How does a binder cover a greasy patch when charged groups sit right beside it? That was the problem posed by this site on a chromo domain-containing protein from Planctomycetaceae. Isoleucines, a methionine and a phenylalanine lay among glutamates, a lysine and stretches of accessible backbone, so a partner had to bury hydrocarbon without stranding polar groups.

The target had this sequence: MENELAMPAKRKKLASGAKVRLKAGSTIPEVPPVNADQWTGVVIEAKGRGDALQYIVEWDEETEQRMPADFIKACEETGLFYKMACLPHQDVEACE

The starting binder was a 112-residue nanobody: EVQLVESGGGLVQAGGSLRLSCVASGIDFRISYMAWYRQPPGNERDWVATIFYDRTQYADSVKGRFTVSRDNAKNTLYLQMNSLEPEDTATYYCWDIMDKIWGQGTLVTVSS

Predicted structure:
């Protein structure tokens, strides 16, 4: 049993298809500033190893519907994808 | 070290087509986050197209005319430009978004 009161869960490398949530206070690289607390999505692929491990995450439809319209427009104007992100493994956690 | 080299520019008549290449080294190209930008003479660089994983996005001015793609085996990003107009004249750059590395550019001139 890995779940202890007041202790963080053990970190595990996530597989493609794993459901994840962005940890509170984390930022999304390369996009305009946005409040992304509790954004959820699915791991598409992992990149790198060890401390450099990153996940490509595709946000779910529920998260997309919560994105501010001006954030979406700013991304589109600068060629930045708002529906996917490449995130450090430290910034995401498994959910469900 | 990440290095990007564009090629394929030249002189082309309006209505013509041209394919640009950007050869990359030092990155895992399959999952790279790459873009094409262009700088018209005397102007700022403007975004043209982006590719990330298997997703693409285009500036409104080039939608339906330009296609970005990549060949992961050759570490090469392509920009296929069709129905070229004089306003497409610019130096075209590839850009590695995550590593913040520009290529040196390739000049495209579209004559009327």
């Amino acid at each position: 049993m890995e779940n202890e009161l007041a202790m963080p869960a053990k970190r595990k490398k996530l597989a493609s298809g794993a459901k994840v949530r962005l940890k509170a206070g984390s930022t999304i690289p390369e996009v305009p500033p946005v409040n992304a607390d509790q954004w959820t999505g699915v791991v598409i692929e992992a990149k790198g190893r060890g401390d450099a491990l990153q996940y490509i995450v595709e946000w779910d439809e529920e998260t997309e519907q919560r994105m501010p319209a001006d954030f979406i427009k700013a991304c589109e104007e600068t060629g930045l994808f708002y529906k996917m992100a490449c995130l450090p493994h430290q910034d995401v956690e498994a959910c469900e | 070290e990440v290095q990007l080299v564009e090629s394929g520019g030249g002189l082309v008549q309006a209505g013509g087509s041209l394919r640009l290449s950007c050869v990359a080294s030092g990155i895992d190209f399959r999952i790279s986050y790459m873009a094409w930008y262009r700088q018209p003479p005397g102007n700022e660089r403007d975004w043209v197209a982006t590719i990330f994983y298997d997703r693409t996005q285009y500036a409104d001015s080039v939608k339906g005319r330009f296609t970005v793609s990549r060949d992961n085996a050759k570490n090469t990003l392509y920009l296929q430009m069709n129905s070229l107009e004089p306003e497409d004249t610019a130096t075209y750059y590839c850009w590695d978004i995550m590593d913040k590395i520009w290529g040196q550019g390739t000049l495209v001139t579209v004559s009327s």

Positions were numbered sequentially along each chain, without an antibody numbering scheme. All structures and binding effects here were computed, and none was tested by experiment.

At the outset, the binder's Y33, T50, F52, R55 and Q57 gathered around the target's F81, while its R30 and R55 formed salt bridges with the target's E45 and E58. A script chose the mutations, and each candidate was compared with the parent sequence, meaning the best design up to that point.

The first candidate carried F52Y, in CDR2, where the phenylalanine packed against the target's I56, F81, M84 and A85. It underperformed in silico. The tyrosine kept I56, F81 and M84 but let go of A85. Its hydroxyl found no hydrogen-bond partner on the target in this setting, so it may have been a polar burden in a greasy spot.

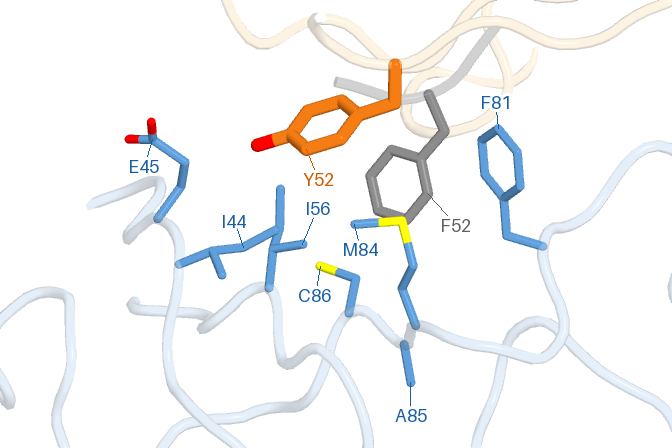
F52Y is shown with the old side chain in gray, the new one in orange, and target residues including I56, F81, M84 and A85 in blue. Only one of the repeated predictions is pictured each time, with dashes for its possible hydrogen bonds; the description keeps to bonds found in a majority of the models.

R55L replaced a CDR2 arginine that paired with the target's E58 and lay against F81 and M84. The result was a predicted loss. Leucine preserved the packing but could not form the salt bridge. Elsewhere, the binder's D99 gained a bridge to the target's K47, while its R30 lost the one to E45. Packing alone apparently did not replace what the arginine offered.

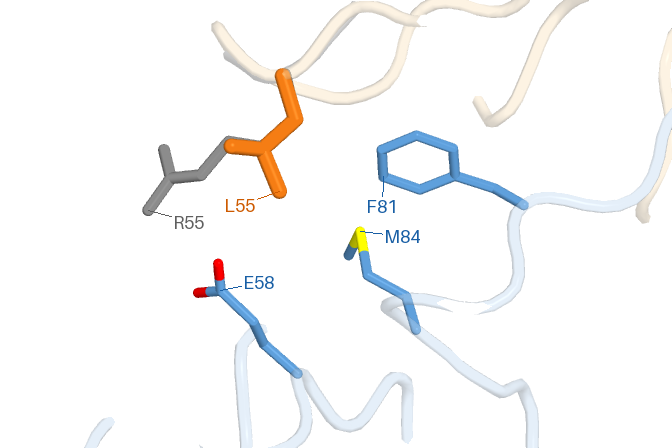
R55L appears beside target E58, F81 and M84, with the old binder laid onto the new pose.

R55V+Q57K changed that same arginine together with a nearby glutamine that rested on the target's F81. This candidate was a far poorer predicted binder. No reliable pose emerged, so there were no new contacts to read. Losing the charge pair with E58 was a plausible contributor, but the two mutations could not be judged separately.

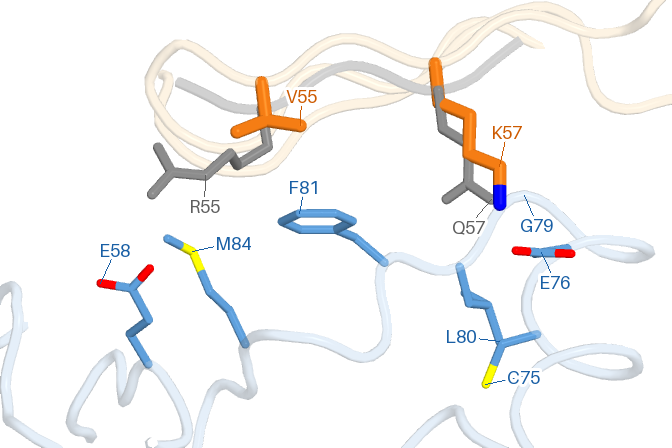
R55V+Q57K is drawn with target residues including E58, E76 and F81.

In CDR1, I31Q put an amide in place of an isoleucine that touched the target's K47 and I56. Predicted binding was essentially unchanged, and the parent sequence stayed. Glutamine kept both contacts and added a hydrogen bond to the backbone of target A46. That bond may only have repaid the cost of taking the amide out of water.

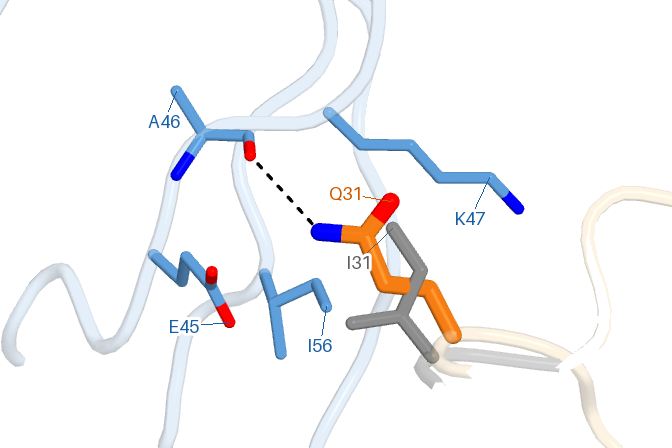
I31Q is shown with target E45, A46, K47 and I56.

I97S moved the search to CDR3, where the isoleucine leaned on the target's E30. The candidate underperformed badly in silico, and its placement on the target became uncertain. So modest a contact hardly explained so large an effect. The isoleucine may also have supported the shape of its own loop.

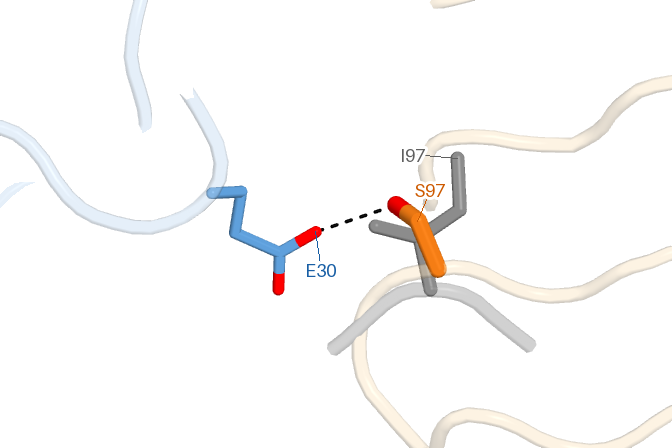
I97S is shown next to target E30.

R55F offered an aromatic ring in place of the arginine that reached the target's E58, F81 and M84. It was a poorer predicted binder, with no trustworthy docked arrangement. A ring could in principle suit the phenylalanine and methionine, but it had no charge for the glutamate, which was the likely shortcoming.

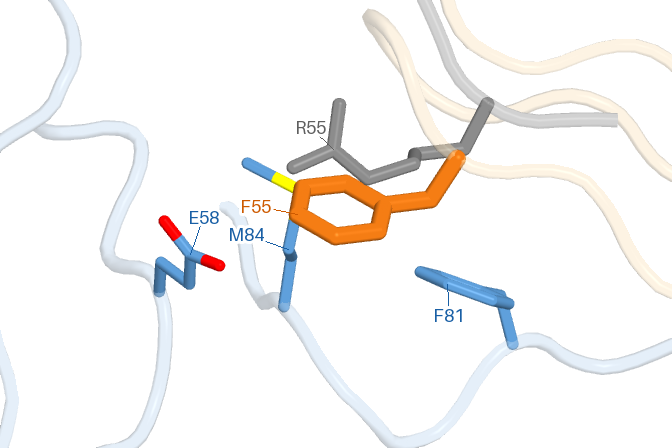
R55F is drawn with target E58, F81 and M84.

T50H altered a small CDR2 residue that hydrogen-bonded to the backbone of the target's G79 and packed against F81. A large predicted loss followed, and the complex could not be modeled with confidence. Threonine provided a hydroxyl and a methyl in very little space, and an imidazole probably could not reproduce that close fit.

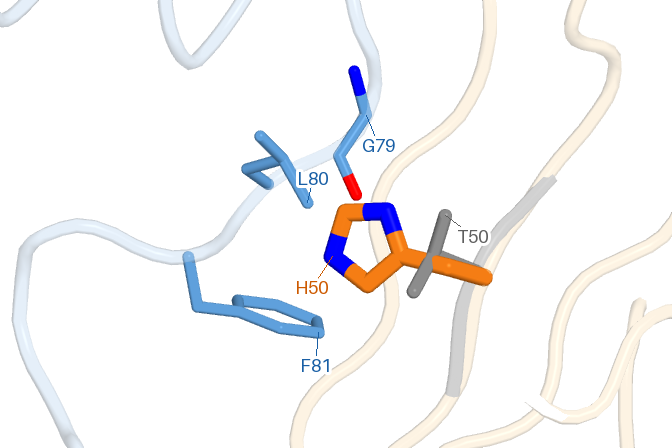
T50H is shown near target G79, L80 and F81, with the variant laid onto the earlier design's pose.

T50G+R55I removed that threonine side chain, with its hold on target G79 and F81, and also replaced the arginine paired with target E58. The combination underperformed in silico. Glycine only grazed F81, while isoleucine lay against E58, F81, K83 and M84 with no salt bridge. The binder's Y33 and Q57 found new hydrogen bonds to the target backbone, but its I31 came away from K47 and I56. The rearrangement seemingly failed to make up for the lost contacts, though neither mutation could be blamed alone.

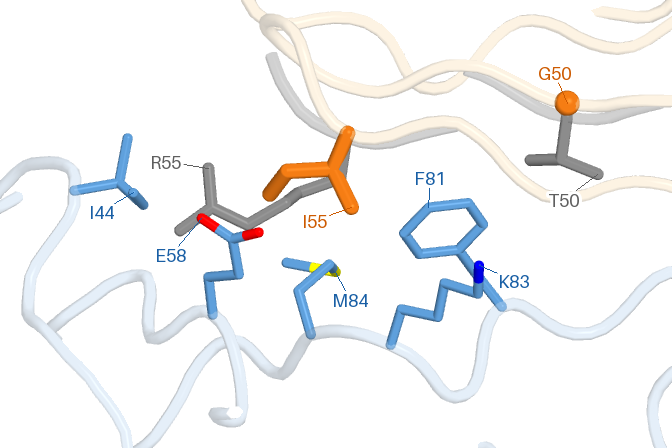
T50G+R55I appears with target residues including E58, F81, K83 and M84, with the old binder laid onto the new pose.

Y53A trimmed a CDR2 tyrosine that packed on the target's I44 and M84 and hydrogen-bonded to E45. In silico it came out about level with the parent sequence, which was retained. Alanine touched only the target's I56, and the binder's R30 lost its bridge to E45, while its I97 picked up target L80. For all its contacts, the tyrosine had apparently contributed little on balance.

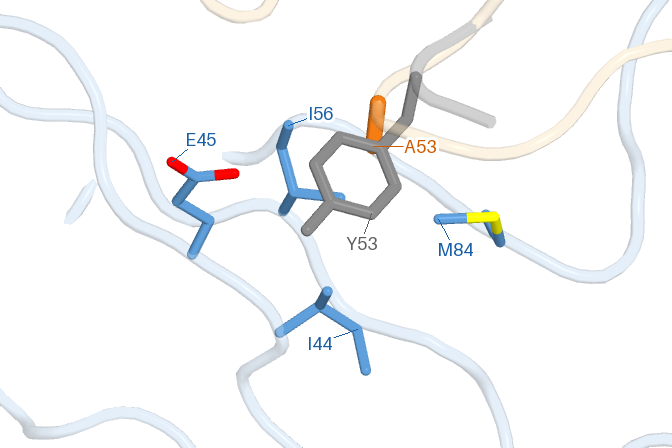
Y53A is shown with target I44, E45, I56 and M84.

Y33N+R55I paired the loss of the arginine facing target E58 with a change in CDR1, where the tyrosine both packed on target F81 and hydrogen-bonded to its backbone. This was a much poorer predicted binder, for which no dependable pose was found. Both mutations changed side chains that covered F81, which could explain the damage without revealing each one's share.

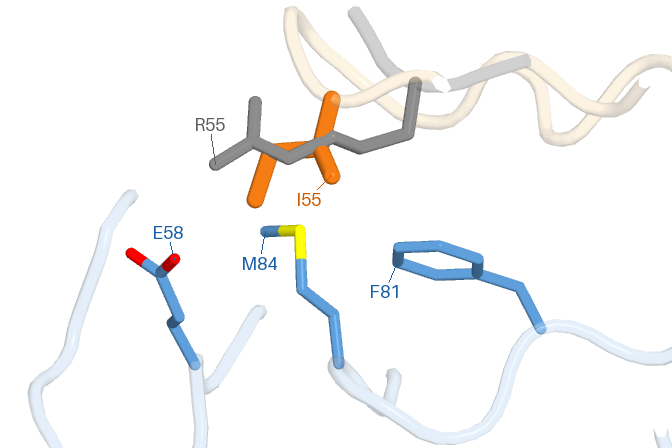
The R55I mutation of this pair is drawn with target E58, F81 and M84.

Y53R put a positive charge where the tyrosine had met the target's I44, M84 and E45. It outperformed the parent sequence in silico and took its place. The arginine formed a salt bridge with E45 and a hydrogen bond to the backbone of I44. Nearby, the binder's Y33 gained contact with target M84 as its R55 lost it. Since alanine had been neutral here, the benefit probably came from what arginine added, a charged hydrogen-bond donor facing an acidic edge.

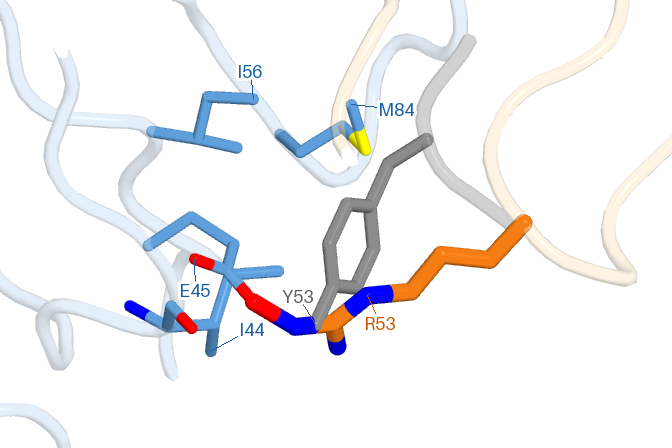
Y53R is shown with target I44, E45, I56 and M84.

With R53 in place, R55M exchanged the arginine on target E58 and F81 for a similarly flexible but neutral chain. That brought a predicted loss. Methionine kept only the contact with F81. Leucine, phenylalanine and methionine had now each fallen short as single mutations, pointing to the missing charge as the common cause.

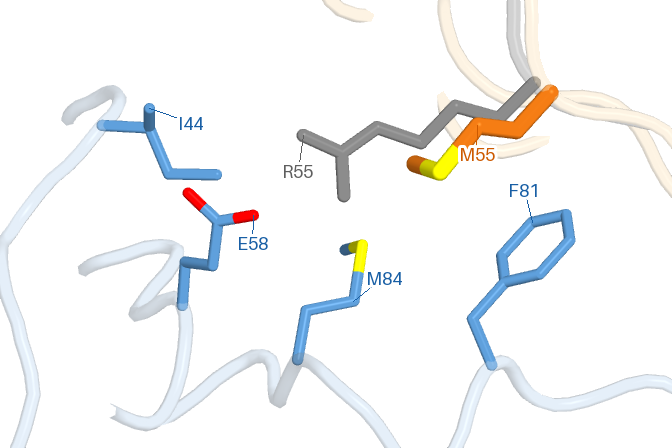
R55M is drawn with target I44, E58, F81 and M84.

F52L took away the ring that, in this parent sequence, sat against the target's I44, I56, F81 and M84. The candidate underperformed by a wide margin in silico. Leucine held the latter three but missed I44, and contacts from binder Y33 to target M84 and from binder T50 to target G79 also slipped. Being hydrophobic was evidently not enough, and the patch seemed to need a broad, flat ring.

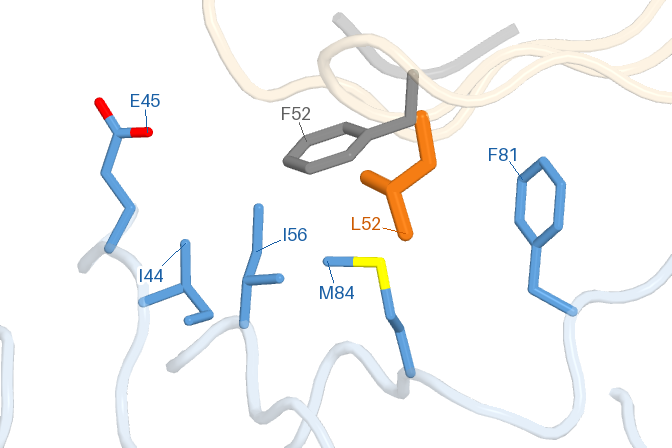
F52L is shown with target I44, E45, I56, F81 and M84.

F52Y+Q57K changed that same ring along with the glutamine resting on target F81. The pair gave a predicted gain and became the parent sequence, with R53 carried along. Tyrosine kept the ring's hydrophobic contacts and also reached the target's E45. Lysine formed a salt bridge with E76, hydrogen-bonded to the backbone of L80, and packed on G79 and F81.

The new charge pair was an attractive explanation, but neither mutation was tested alone in this background. Both had appeared in earlier predicted losses, F52Y before R53 arrived and Q57K alongside R55V, so their value may have depended on their neighbors.

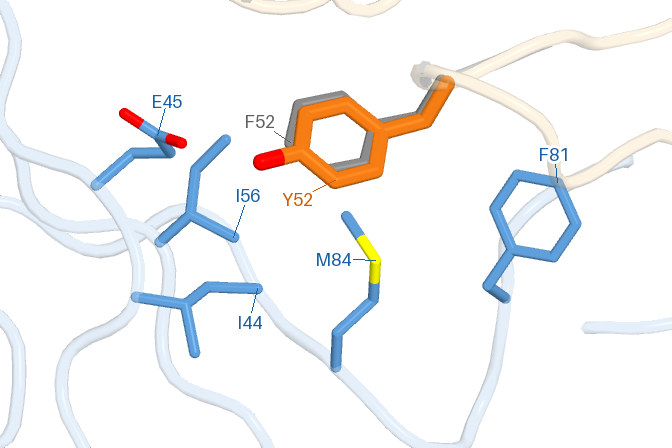
The F52Y mutation of this pair is shown with target I44, E45, I56, F81 and M84.

F29D placed an acid in CDR1, at a phenylalanine with no consistent target contact. It was a better predicted binder and was adopted as the parent sequence. The aspartate itself only brushed the target's K47. However, the neighboring binder residue D28 now packed on K47 and made a backbone hydrogen bond to it, and the binder's R30 regained its bridge to E45. The effect was probably indirect, with the loop settling differently against the target.

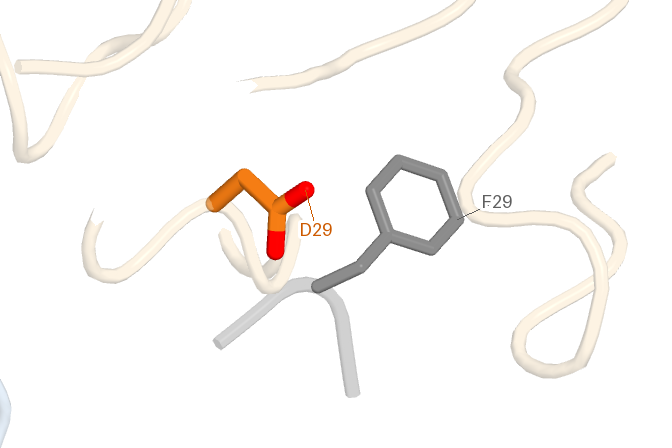
F29D is shown with the old binder laid onto the new pose, and no target residue is close enough to be drawn.

Y52S removed a tyrosine ring that by now hydrogen-bonded to the target's E45 as well as covering I44, I56, F81 and M84. The candidate underperformed in silico. Serine touched only F81 and M84. The binder's R53 also lost its salt bridge and backbone hydrogen bond, although its D28 found a bridge to target R49. The ring thus seemed both to fill the patch and to help position the adjacent arginine.

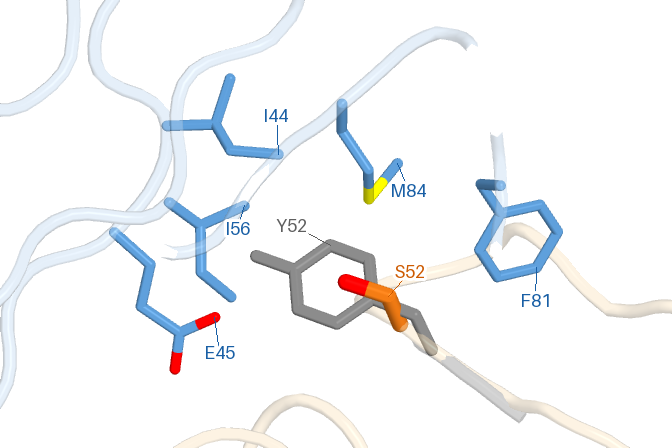
Y52S is drawn with target I44, E45, I56, F81 and M84.

S32Y enlarged a CDR1 serine that hydrogen-bonded to the target's E45. The predicted loss was large. Yet tyrosine still hydrogen-bonded to E45 and packed against it too, while the binder's R30 lost its bond to the backbone of target A46. These contacts did not account for the size of the drop, though crowding around E45 was one possibility.

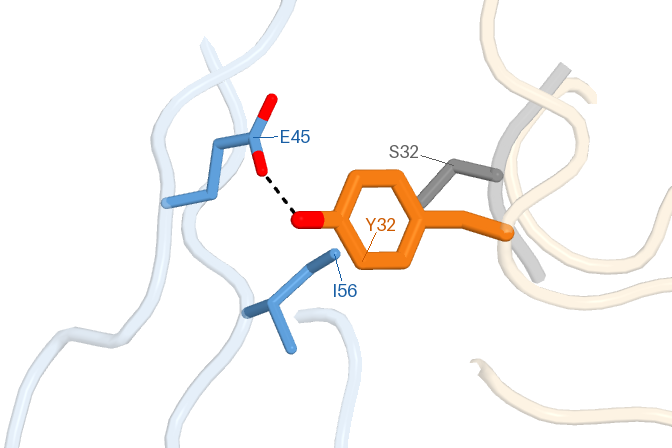
S32Y is shown beside target E45 and I56.

S32R+R53P changed two binder residues that held the target's E45, the serine by a hydrogen bond and the arginine by a salt bridge, with a further bond to the backbone of I44. The candidate was a far poorer predicted binder and had no credible pose. Proline could not donate those bonds and may have distorted CDR2, while arginine may have been too bulky for position 32. Their effects could not be separated.

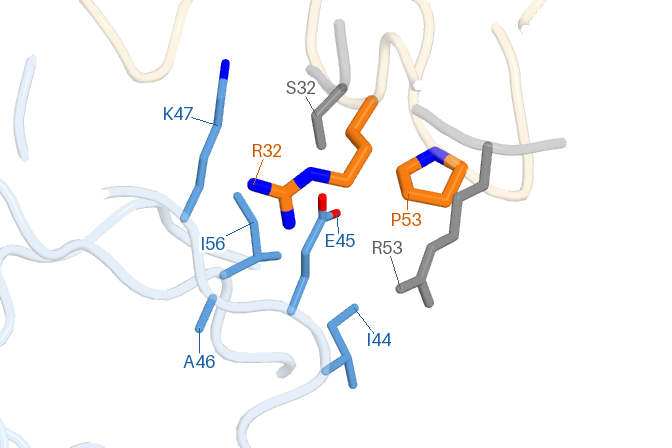
S32R+R53P appears with target I44, E45, A46, K47 and I56, with the variant laid onto the earlier design's pose.

The best design overall therefore carried F29D+F52Y+Y53R+Q57K. It far outperformed the starting nanobody in silico, and its interface was modeled with confidence.

Its sequence was: EVQLVESGGGLVQAGGSLRLSCVASGIDDRISYMAWYRQPPGNERDWVATIYRDRTKYADSVKGRFTVSRDNAKNTLYLQMNSLEPEDTATYYCWDIMDKIWGQGTLVTVSS

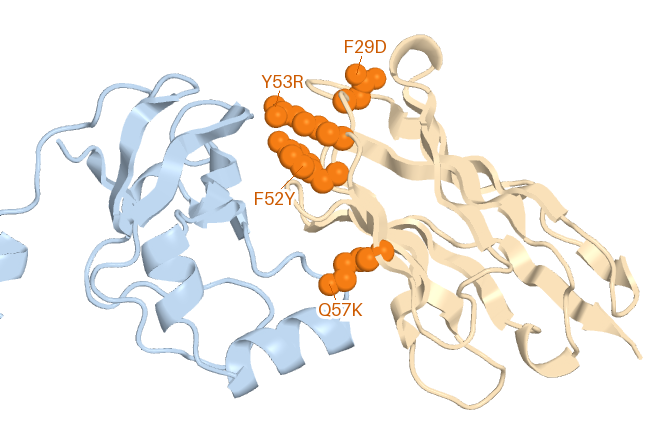
The whole final complex is shown with the target in pale blue, the binder in pale orange, and the side chains that differ from the start as orange spheres.

So what did this target want from a binder? The predictions favored an aromatic center, with binder Y33 and a ring at position 52 covering the target's I56, F81 and M84. Phenylalanine served at 52 initially, and tyrosine served in the company of R53 and K57. Around that center they favored positive charges matched to particular target glutamates: R30 and R53 to E45, R55 to E58, and K57 to E76.

Small hydroxyl-bearing side chains suited binder positions 32 and 50, facing target E45 and the backbone of G79. In CDR1, aspartate at 29 was preferred to phenylalanine, apparently helping D28 and R30 meet the target backbone from A46 to G48. In CDR3, I97 was worth keeping and ended up against target L80, while M98 and D99, never varied, engaged target K47.

The predictions argued against a neutral hydrophobe at binder position 55, a smaller nonaromatic side chain at 52, serine at 97, and added bulk at 32 or 50. They favored covering the greasy patch with rings and meeting the surrounding acids with well-placed positive charges.